Engineer: How does a binder grip a site made largely of carboxylates, polar side chains and exposed backbone, all of which water already solvates well? That is the problem posed by an unannotated protein from Klenkia terrae.

The target sequence: MPAEPVTTEQDCPYLDTAFVEDTVGQQTPTVTTTGIPGGPPPGCTFAKPNGEPALTVEITQAADGVAARTAAVERVAGIGGTAVTDIADGGGIAVGTSQTVLAVADGTLVVVVTVNQESSLQAREITQTVVAAV

The starting minibinder, 92 residues long: MKKELTEKEKRLIRRAFRLYREYRDELYDHDDFIDLLKKRGFDVDEIADALIKKFGDGGIDAAVEYFHKEFGPGKRPMSNFMNAIMKYYRSR

Folding the sequences together gives this model.
Amino acid sequence: MPAEPVTTEQDCPYLDTAFVEDTVGQQTPTVTTTGIPGGPPPGCTFAKPNGEPALTVEITQAADGVAARTAAVERVAGIGGTAVTDIADGGGIAVGTSQTVLAVADGTLVVVVTVNQESSLQAREITQTVVAAV
Amino acid sequence: MKKELTEKEKRLIRRAFRLYREYRDELYDHDDFIDLLKKRGFDVDEIADALIKKFGDGGIDAAVEYFHKEFGPGKRPMSNFMNAIMKYYRSR
């Protein structure tokens, strides 16, 4: 039986909060993790003082590398995503006026980064840091 | 159609960006920076209008690349500067 994810207010294990705040240019005093104990690395949410997320990272485990790459590409396909070939095993990025979503495969992991801004730069820098640490 | 920035507009944007770089560690968020610009006498509408004229709405990535070449290194602070200005523009 799969365990239910647990959400805990704690530091993100693979992203330094000061780095996130410097990158997105916004204070994020509330950090929560969401994950299944003993499972893949947890997702992280960096929330502004008003409670809205400035940055969300989701990490899931696919069955294999092909499944991970497929999931990453499909995550942004419906929102106008374009290919990313230079981060981890690749995926896609969708740059919008209110948010940017970048999804990549890293082995069998699917890493999805959402920033609350129009910036491929921020999404790329954060994603590169996450995949280097997980 | 998108139009080139005048030298006056480039100087205005450069001055605003230098203010951002000087104070960035003291800012809470993008709204704080807009308030700082207004307090220091900048016409933020003039800055936003110039950016929209050159790059359009949705052109922040292109603007970051352009001004990185014009003003020197610091794409991360430029991205934050541009997002602050464009947040202001989109809220008008």
């Amino acid at each position: 039986m799969p365990a239910e994810p647990v959400t805990t207010e704690q530091d993100c294990p693979y992203l330094d909060t000061a780095f996130v705040e410097d990158t997105v240019g916004q204070q994020t005093p509330t950090v929560t993790t969401t994950g299944i104990p003993g499972g893949p690395p947890p997702g992280c949410t960096f929330a502004k003082p008003n409670g809205e997320p400035a940055l969300t990272v989701e990490i899931t485990q696919a069955a294999d590398g092909v499944a991970a790459r497929t999931a990453a590409v499909e995550r942004v396909a419906g929102i106008g995503g374009t290919a990313v070939t230079d981060i981890a095993d690749g995926g896609g990025i969708a740059v919008g006026t209110s948010q940017t979503v970048l999804a990549v495969a890293d082995g069998t992991l699917v890493v999805v980064v959402t920033v609350n801004q129009e910036s491929s730069l921020q999404a790329r820098e954060i994603t590169q840091t996450v995949v280097a640490a997980v | 159609m998108k139009k080139e920035l005048t030298e006056k507009e480039k100087r205005l944007i450069r001055r605003a960006f230098r203010l951002y770089r000087e104070y960035r560690d003291e800012l809470y968020d993008h709204d704080d920076f807009i308030d700082l610009l207004k307090k220091r006498g900048f016409d933020v509408d003039e800055i936003a209008d110039a950016l929209i004229k050159k790059f359009g709405d949705g052109g922040i990535d292109a603007a970051v690349e352009y001004f990185h070449k014009e003003f020197g290194p610091g794409k991360r602070p430029m991205s934050n500067f541009m997002n602050a200005i464009m947040k202001y523009y989109r809220s008008r």

Analyst: It has to replace that water with well-placed partners. Every structure and binding outcome here is a computed prediction, not a measurement.

Engineer: Take the binder mutations R24D/D61L. Arg24 forms a salt bridge with target Asp22 and hydrogen bonds to its backbone, while Asp61 bonds to the side chain and backbone of target Ser120. Tighter or looser binding?

Analyst: Far looser, by prediction, with no reliable bound arrangement. Aspartate would face a like charge and leucine cannot accept those hydrogen bonds, so either could be responsible.

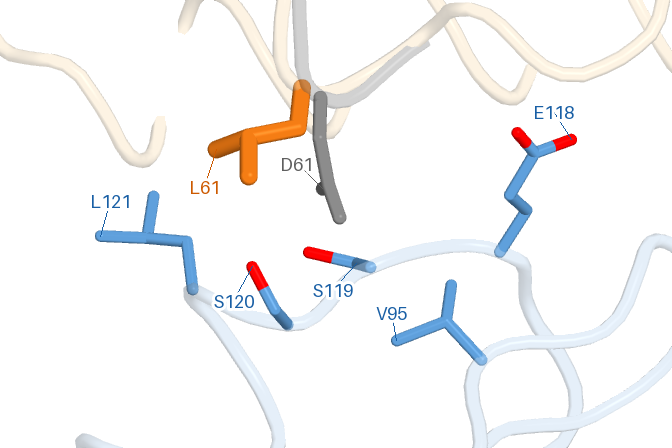
D61L overlaid on the earlier pose near target Glu118, Ser119 and Ser120, with the old side chain gray, the new one orange and target residues blue. Throughout, dashed lines are the polar contacts of just the one model drawn; the discussion ignores those that don't recur across predictions.

Engineer: Binder Asp29 grazes target Gly25, and binder Arg76 lies against target Asp22 and Thr23, forming salt bridges with Asp22 and Glu125. Does D29N/R76Y weaken the interaction?

Analyst: Yes, the modelled interaction weakens. Asn29 holds no steady contact, and Tyr76 rests on target Leu121 and bonds to Glu125. Binder His30 also loses some packing. The missing salt bridges are a plausible cause, though the mutations come together.

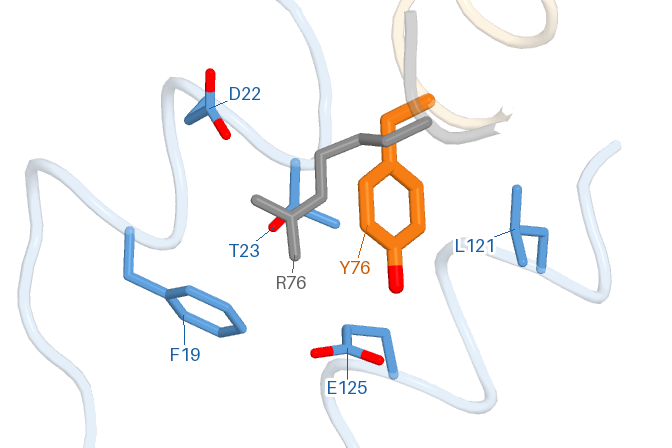
R76Y beside target Asp22, Thr23, Leu121 and Glu125.

Engineer: Binder Asn80 hydrogen bonds to target Gln122 and the backbone of Asp22, Thr23 and Gly25. True or false: N80E would outperform the parent sequence.

Analyst: False, it is predicted to underperform badly, and no convincing complex forms. Glutamate is longer and cannot donate hydrogen bonds, which probably suits backbone carbonyls poorly.

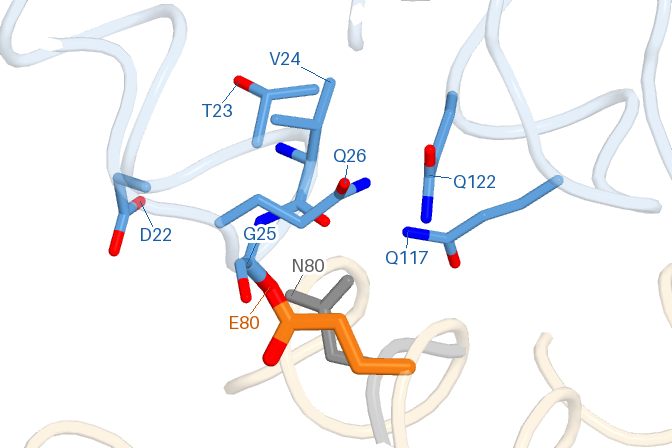
N80E among target Asp22, Thr23, Gly25 and Gln122.

Engineer: Binder Asn83 sits against target Gln117 and bonds to the Glu118 backbone. Does N83S impair binding?

Analyst: Yes, predicted binding is impaired. Ser83 bonds to target Gln117 instead, and binder Gly59, Ile60 and Asp61 lose hydrogen bonds to target Glu118 and Ser120. The shorter side chain seems to shift the fit, despite a new salt bridge from binder Asp29 to target Lys48.

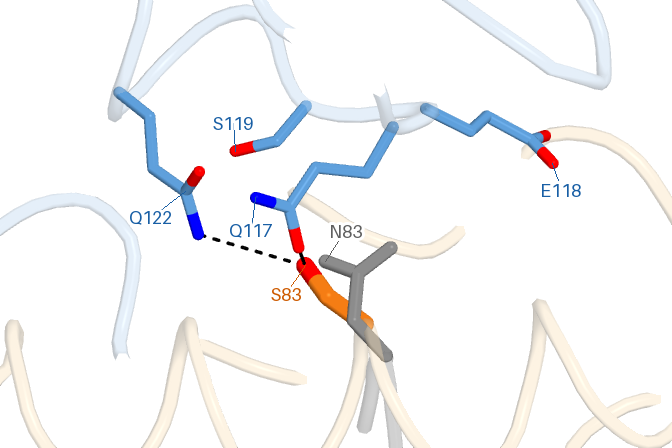
N83S beside target Gln117 and Glu118.

Engineer: R76S removes the arginine that bridges target Asp22 and Glu125. Is it an upgrade?

Analyst: No, a predicted downgrade. Serine only brushes that patch. Since tyrosine also falls short in its paired design, the site likely favors a long, positive side chain.

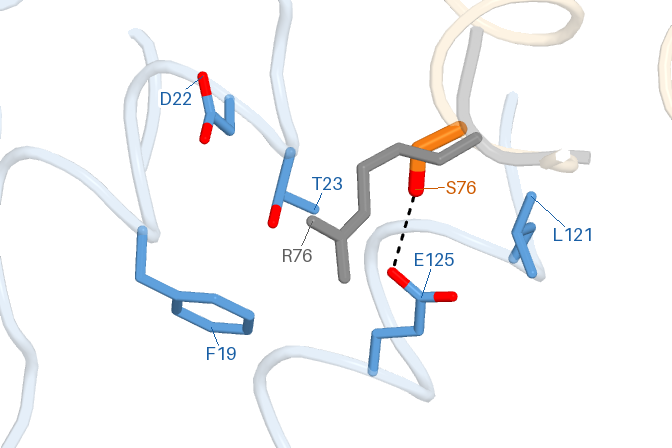
R76S near target Asp22, Thr23 and Glu125.

Engineer: Binder His30 nestles against target Gly25, Gln26 and Gln117, bonding to the last, while binder Gly58 skims target Thr97 and Glu118. Tighter or looser after H30N/G58I?

Analyst: Much looser in the model, with no trustworthy placement. Losing the ring may cost packing, or isoleucine may strain the glycine's loop.

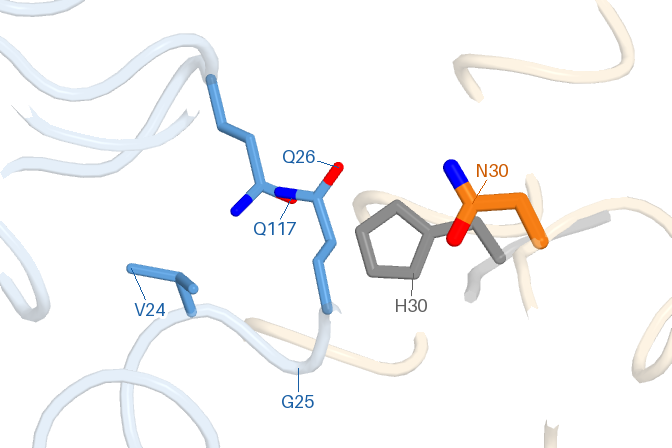
H30N overlaid on the earlier pose near target Gly25, Gln26 and Gln117.

Engineer: Binder Ser79 bonds to target Ser119 and Gln122, and binder Asn83 to the target's Glu118 backbone. Does S79H/N83I weaken the interaction?

Analyst: Yes, the prediction is sharply weaker and the docking uncertain. Histidine may crowd the serine's space, and isoleucine has no side-chain hydrogen bond to offer. Their effects cannot be separated.

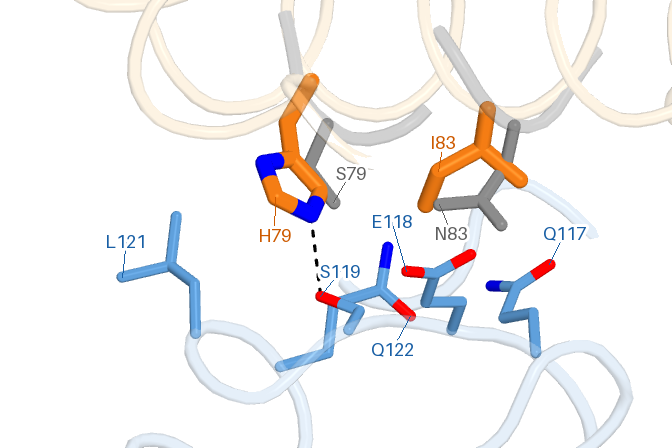
S79H/N83I facing target Gln117, Glu118, Ser119 and Gln122.

Engineer: Tyr28, in a binder loop, leans on target Gln27 and pairs with it backbone to backbone. True or false: Y28P would outperform the parent sequence.

Analyst: True, by a large predicted margin, and it becomes the parent sequence. Pro28 keeps both contacts, and binder Asp29 gains a salt bridge to target Lys48, although binder Lys87 also nears that positive charge. Proline probably holds the loop in a shape suited to binding.

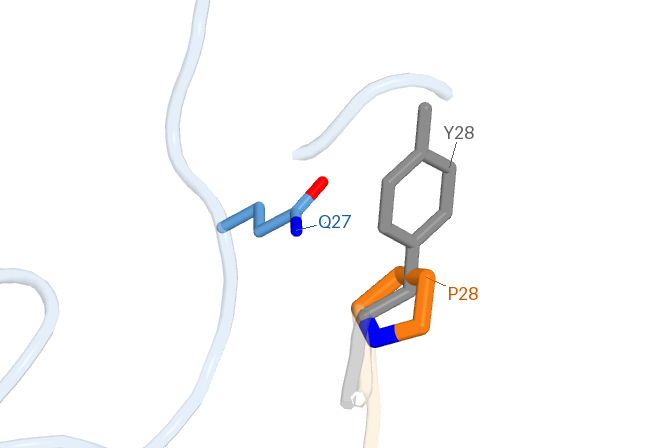
Y28P against target Gln27.

Engineer: N83Q lengthens the amide that meets target Gln117 and the Glu118 backbone. Does it impair binding?

Analyst: Yes, computed binding is impaired. Gln83 makes the same contacts, so they don't explain it. The extra flexibility may carry a cost.

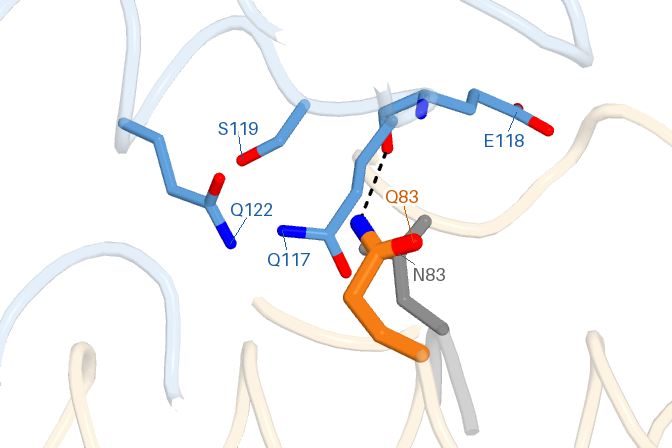
N83Q beside target Gln117 and Glu118.

Engineer: P28Q/N83S changes the proline at target Gln27 and the asparagine at target Gln117 and Glu118. An upgrade?

Analyst: No, a steep predicted downgrade. Gln28 keeps the backbone pairing and reaches target Pro49, while Ser83 bonds to target Gln117. The same bonds to target Glu118 and Ser120 vanish as with N83S alone, and a more flexible loop may add to the loss.

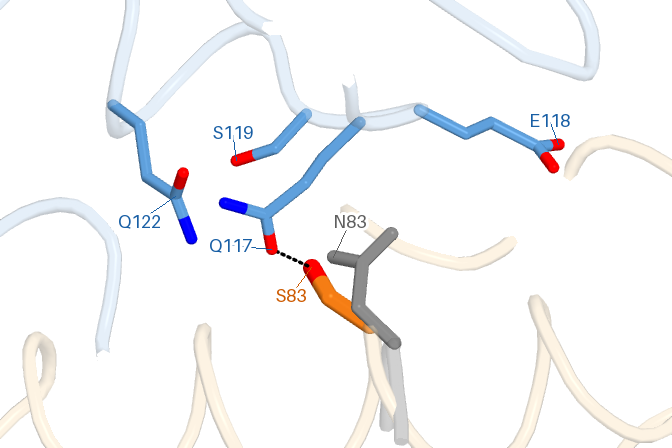
N83S near target Gln117, Glu118 and Ser119.

Engineer: Binder Asp29 now pairs with target Lys48. Tighter or looser after D29P?

Analyst: It is expected to be far looser, and no dependable complex emerges. Proline removes the charge, and a second consecutive proline may distort the loop.

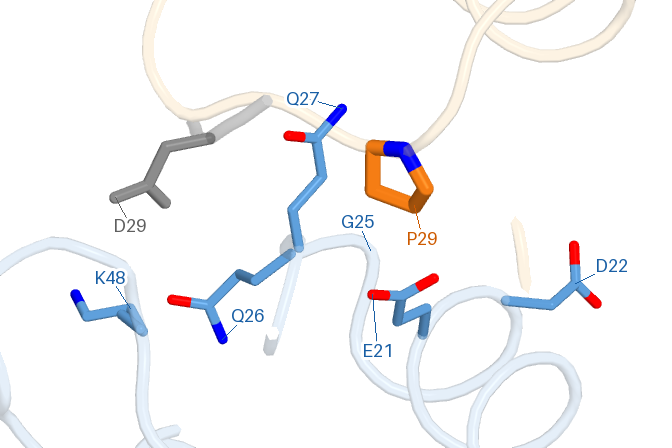
D29P overlaid on the earlier pose near target Gln26, Gln27 and Lys48.

Engineer: In this parent sequence, Asn80 touches target Gly25 and bonds to Gln122 and the Asp22 backbone. Does N80D weaken the interaction?

Analyst: Yes, greatly, in the prediction, leaving the binding mode unresolved. Aspartate is about the same size, so together with N80E this suggests the trouble is replacing a hydrogen bond donor with a negative charge.

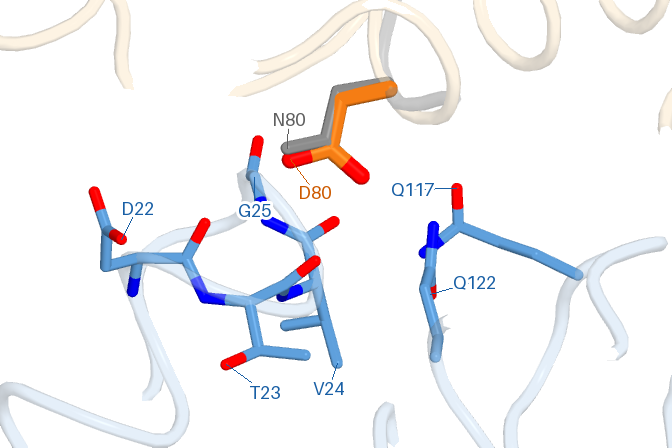
N80D overlaid on the earlier pose near target Asp22, Gly25 and Gln122.

Engineer: Binder Arg24 engages both the carboxylate and backbone of target Asp22. True or false: R24K would outperform the parent sequence.

Analyst: False, it is predicted to underperform. Lysine keeps the salt bridge but drops the backbone bond. Arginine's broad guanidinium group can apparently serve both.

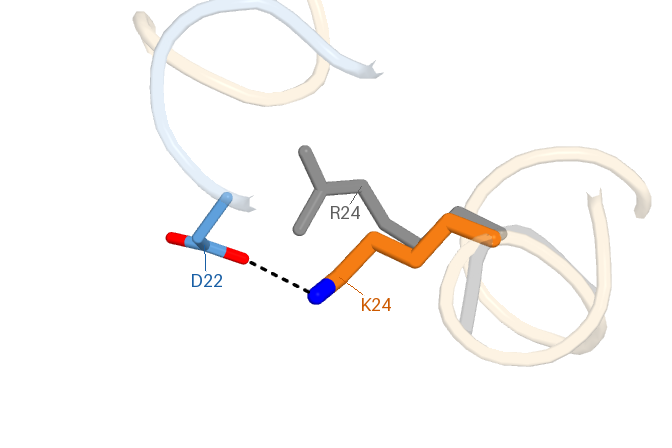
R24K facing target Asp22.

Engineer: Ala63, in the binder's fourth helix, has no steady target contact. Does A63G impair binding?

Analyst: No, it improves modelled binding and joins the parent sequence. Glycine has no steady contact either, so contacts leave the gain unexplained.

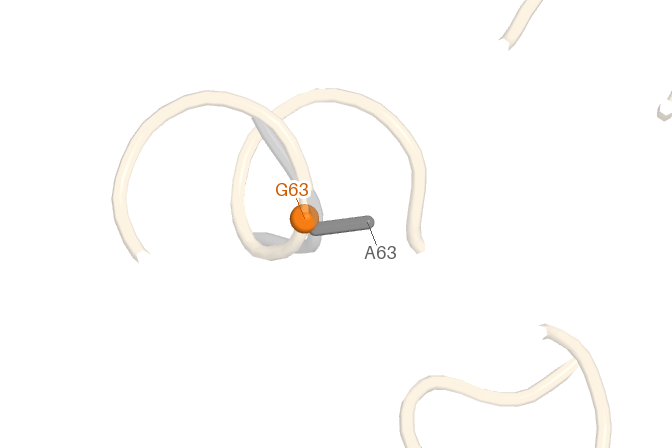
A63G, with no target residue close enough to draw.

Engineer: Binder Ile60 presses on target Glu118 and bonds to it through its own backbone. Is I60V an upgrade?

Analyst: No, more of a sidegrade by prediction, so isoleucine stays. Valine keeps both contacts, suggesting the extra carbon matters little.

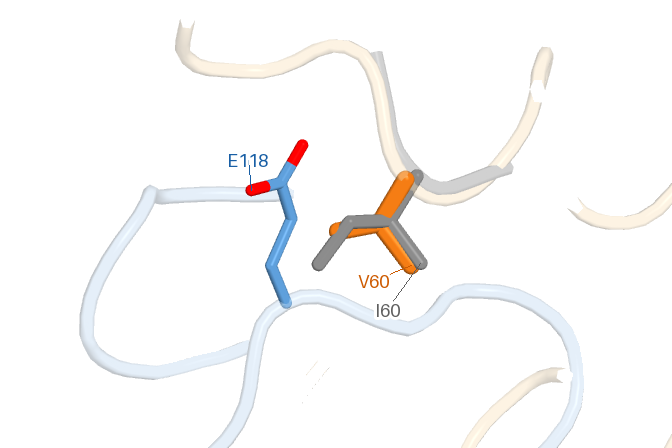
I60V against target Glu118.

Engineer: Binder Gly58 lightly touches target Thr97 and Glu118, while binder Ile85 has no lasting target contact. Tighter or looser after G58E/I85F?

Analyst: Far looser, as computed. Neither new residue steadily engages the target, and hydrogen bonds from binder Gly59 to target Glu118 and binder Asn80 to target Asp22 disappear. Glutamate may reshape the loop or repel Glu118, or phenylalanine may disturb the binder's own packing.

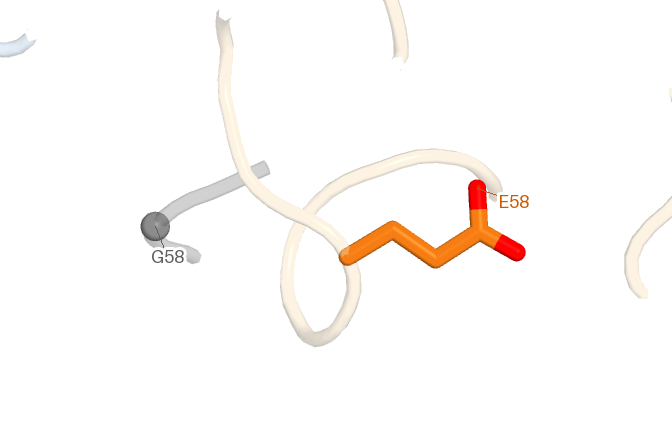
G58E, with the old binder overlaid on the new pose and no target residue close enough to draw.

Engineer: Arg11 and Glu26, in the binder's first helix, make no steady target contact. Does R11E/E26K weaken the interaction?

Analyst: No, the predicted interaction tightens, and both mutations enter the parent sequence. Neither gains a steady contact. A better charge distribution is possible, but the contacts give no explanation and neither mutation can take the credit alone.

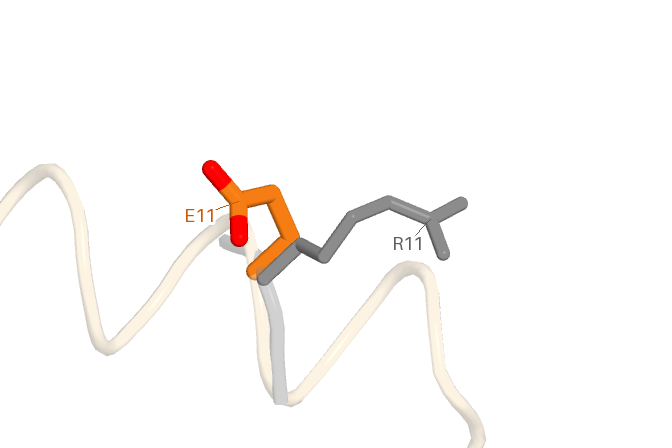
R11E, with no target residue within drawing range.

Engineer: Binder Lys75 lies on target Leu121, and binder Arg90 bonds to the target's Thr97 backbone and pairs with Glu118. True or false: K75R/R90E would outperform the parent sequence.

Analyst: False, it falls far behind in the prediction, with no credible docking. Reversing the charge beside target Glu118 seems the likelier cause, though no design isolates it.

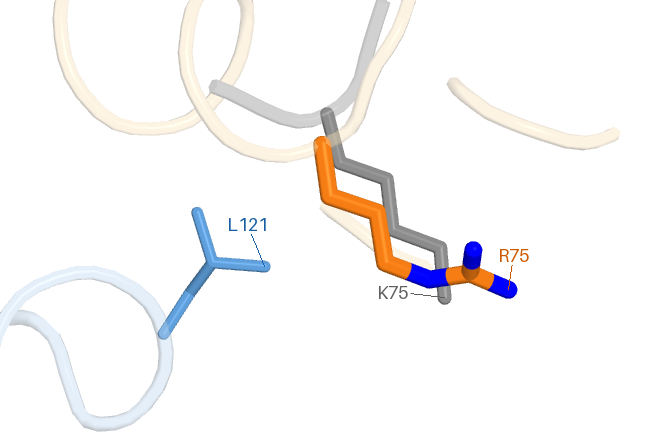
K75R overlaid on the earlier pose near target Leu121.

Engineer: Binder Asp61 bonds to target Ser120, and binder Asn80 now bonds to the target's Thr23 backbone and touches Gly25. Does D61L/N80D impair binding?

Analyst: Yes, predicted binding is severely impaired, and the binder cannot be placed with confidence. N80D alone does this to an earlier parent sequence, so leucine's share is unknown.

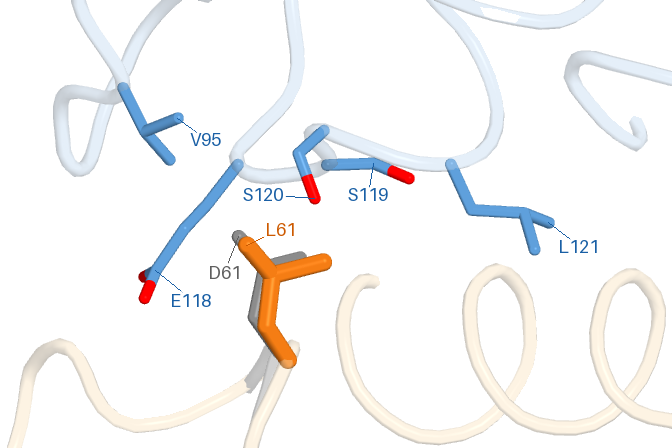
D61L overlaid on the earlier pose near target Ser119, Ser120 and Leu121.

Engineer: Which design comes out best?

Analyst: The one carrying R11E/E26K/Y28P/A63G, which has a confidently modelled interface and is predicted to bind far better than the start.

Its sequence: MKKELTEKEKELIRRAFRLYREYRDKLPDHDDFIDLLKKRGFDVDEIADALIKKFGDGGIDAGVEYFHKEFGPGKRPMSNFMNAIMKYYRSR

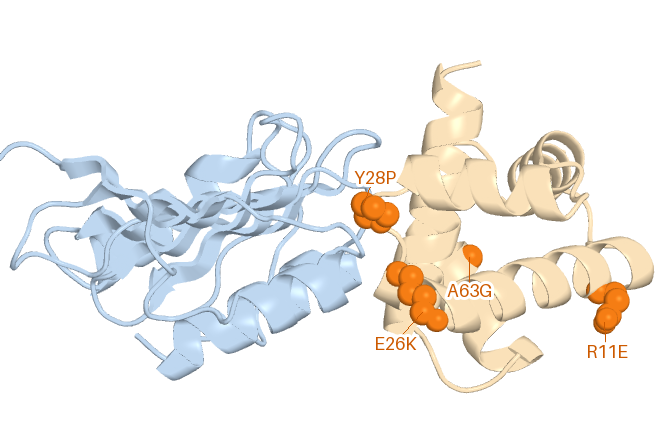
The final complex, with the target pale blue, the binder pale orange and side chains that differ from the start as orange spheres.

Engineer: So what does this target want from a binder?

Analyst: The predictions favor arginine facing its acids: binder Arg24 at target Asp22, Arg76 between target Asp22 and Glu125, and, less certainly, Arg90 at target Glu118. They favor short, neutral amides against its backbone, supplied by binder Asn80 and Asn83. In the binder loop, they favor Pro28 beside target Gln27, followed by Asp29 for target Lys48.

Binder His30, Asp61 and Ser79 add hydrogen bonds and look worth keeping, as does Gly58, though that evidence comes from paired mutations. Binder position 60 accepts isoleucine or valine, and Gly63 and the Glu11/Lys26 pair help in the models without steady target contact. The predictions argue against an acid at binder position 80, a shorter or longer side chain at 83, lysine at 24, proline at 29 and losing the positive charge at 76.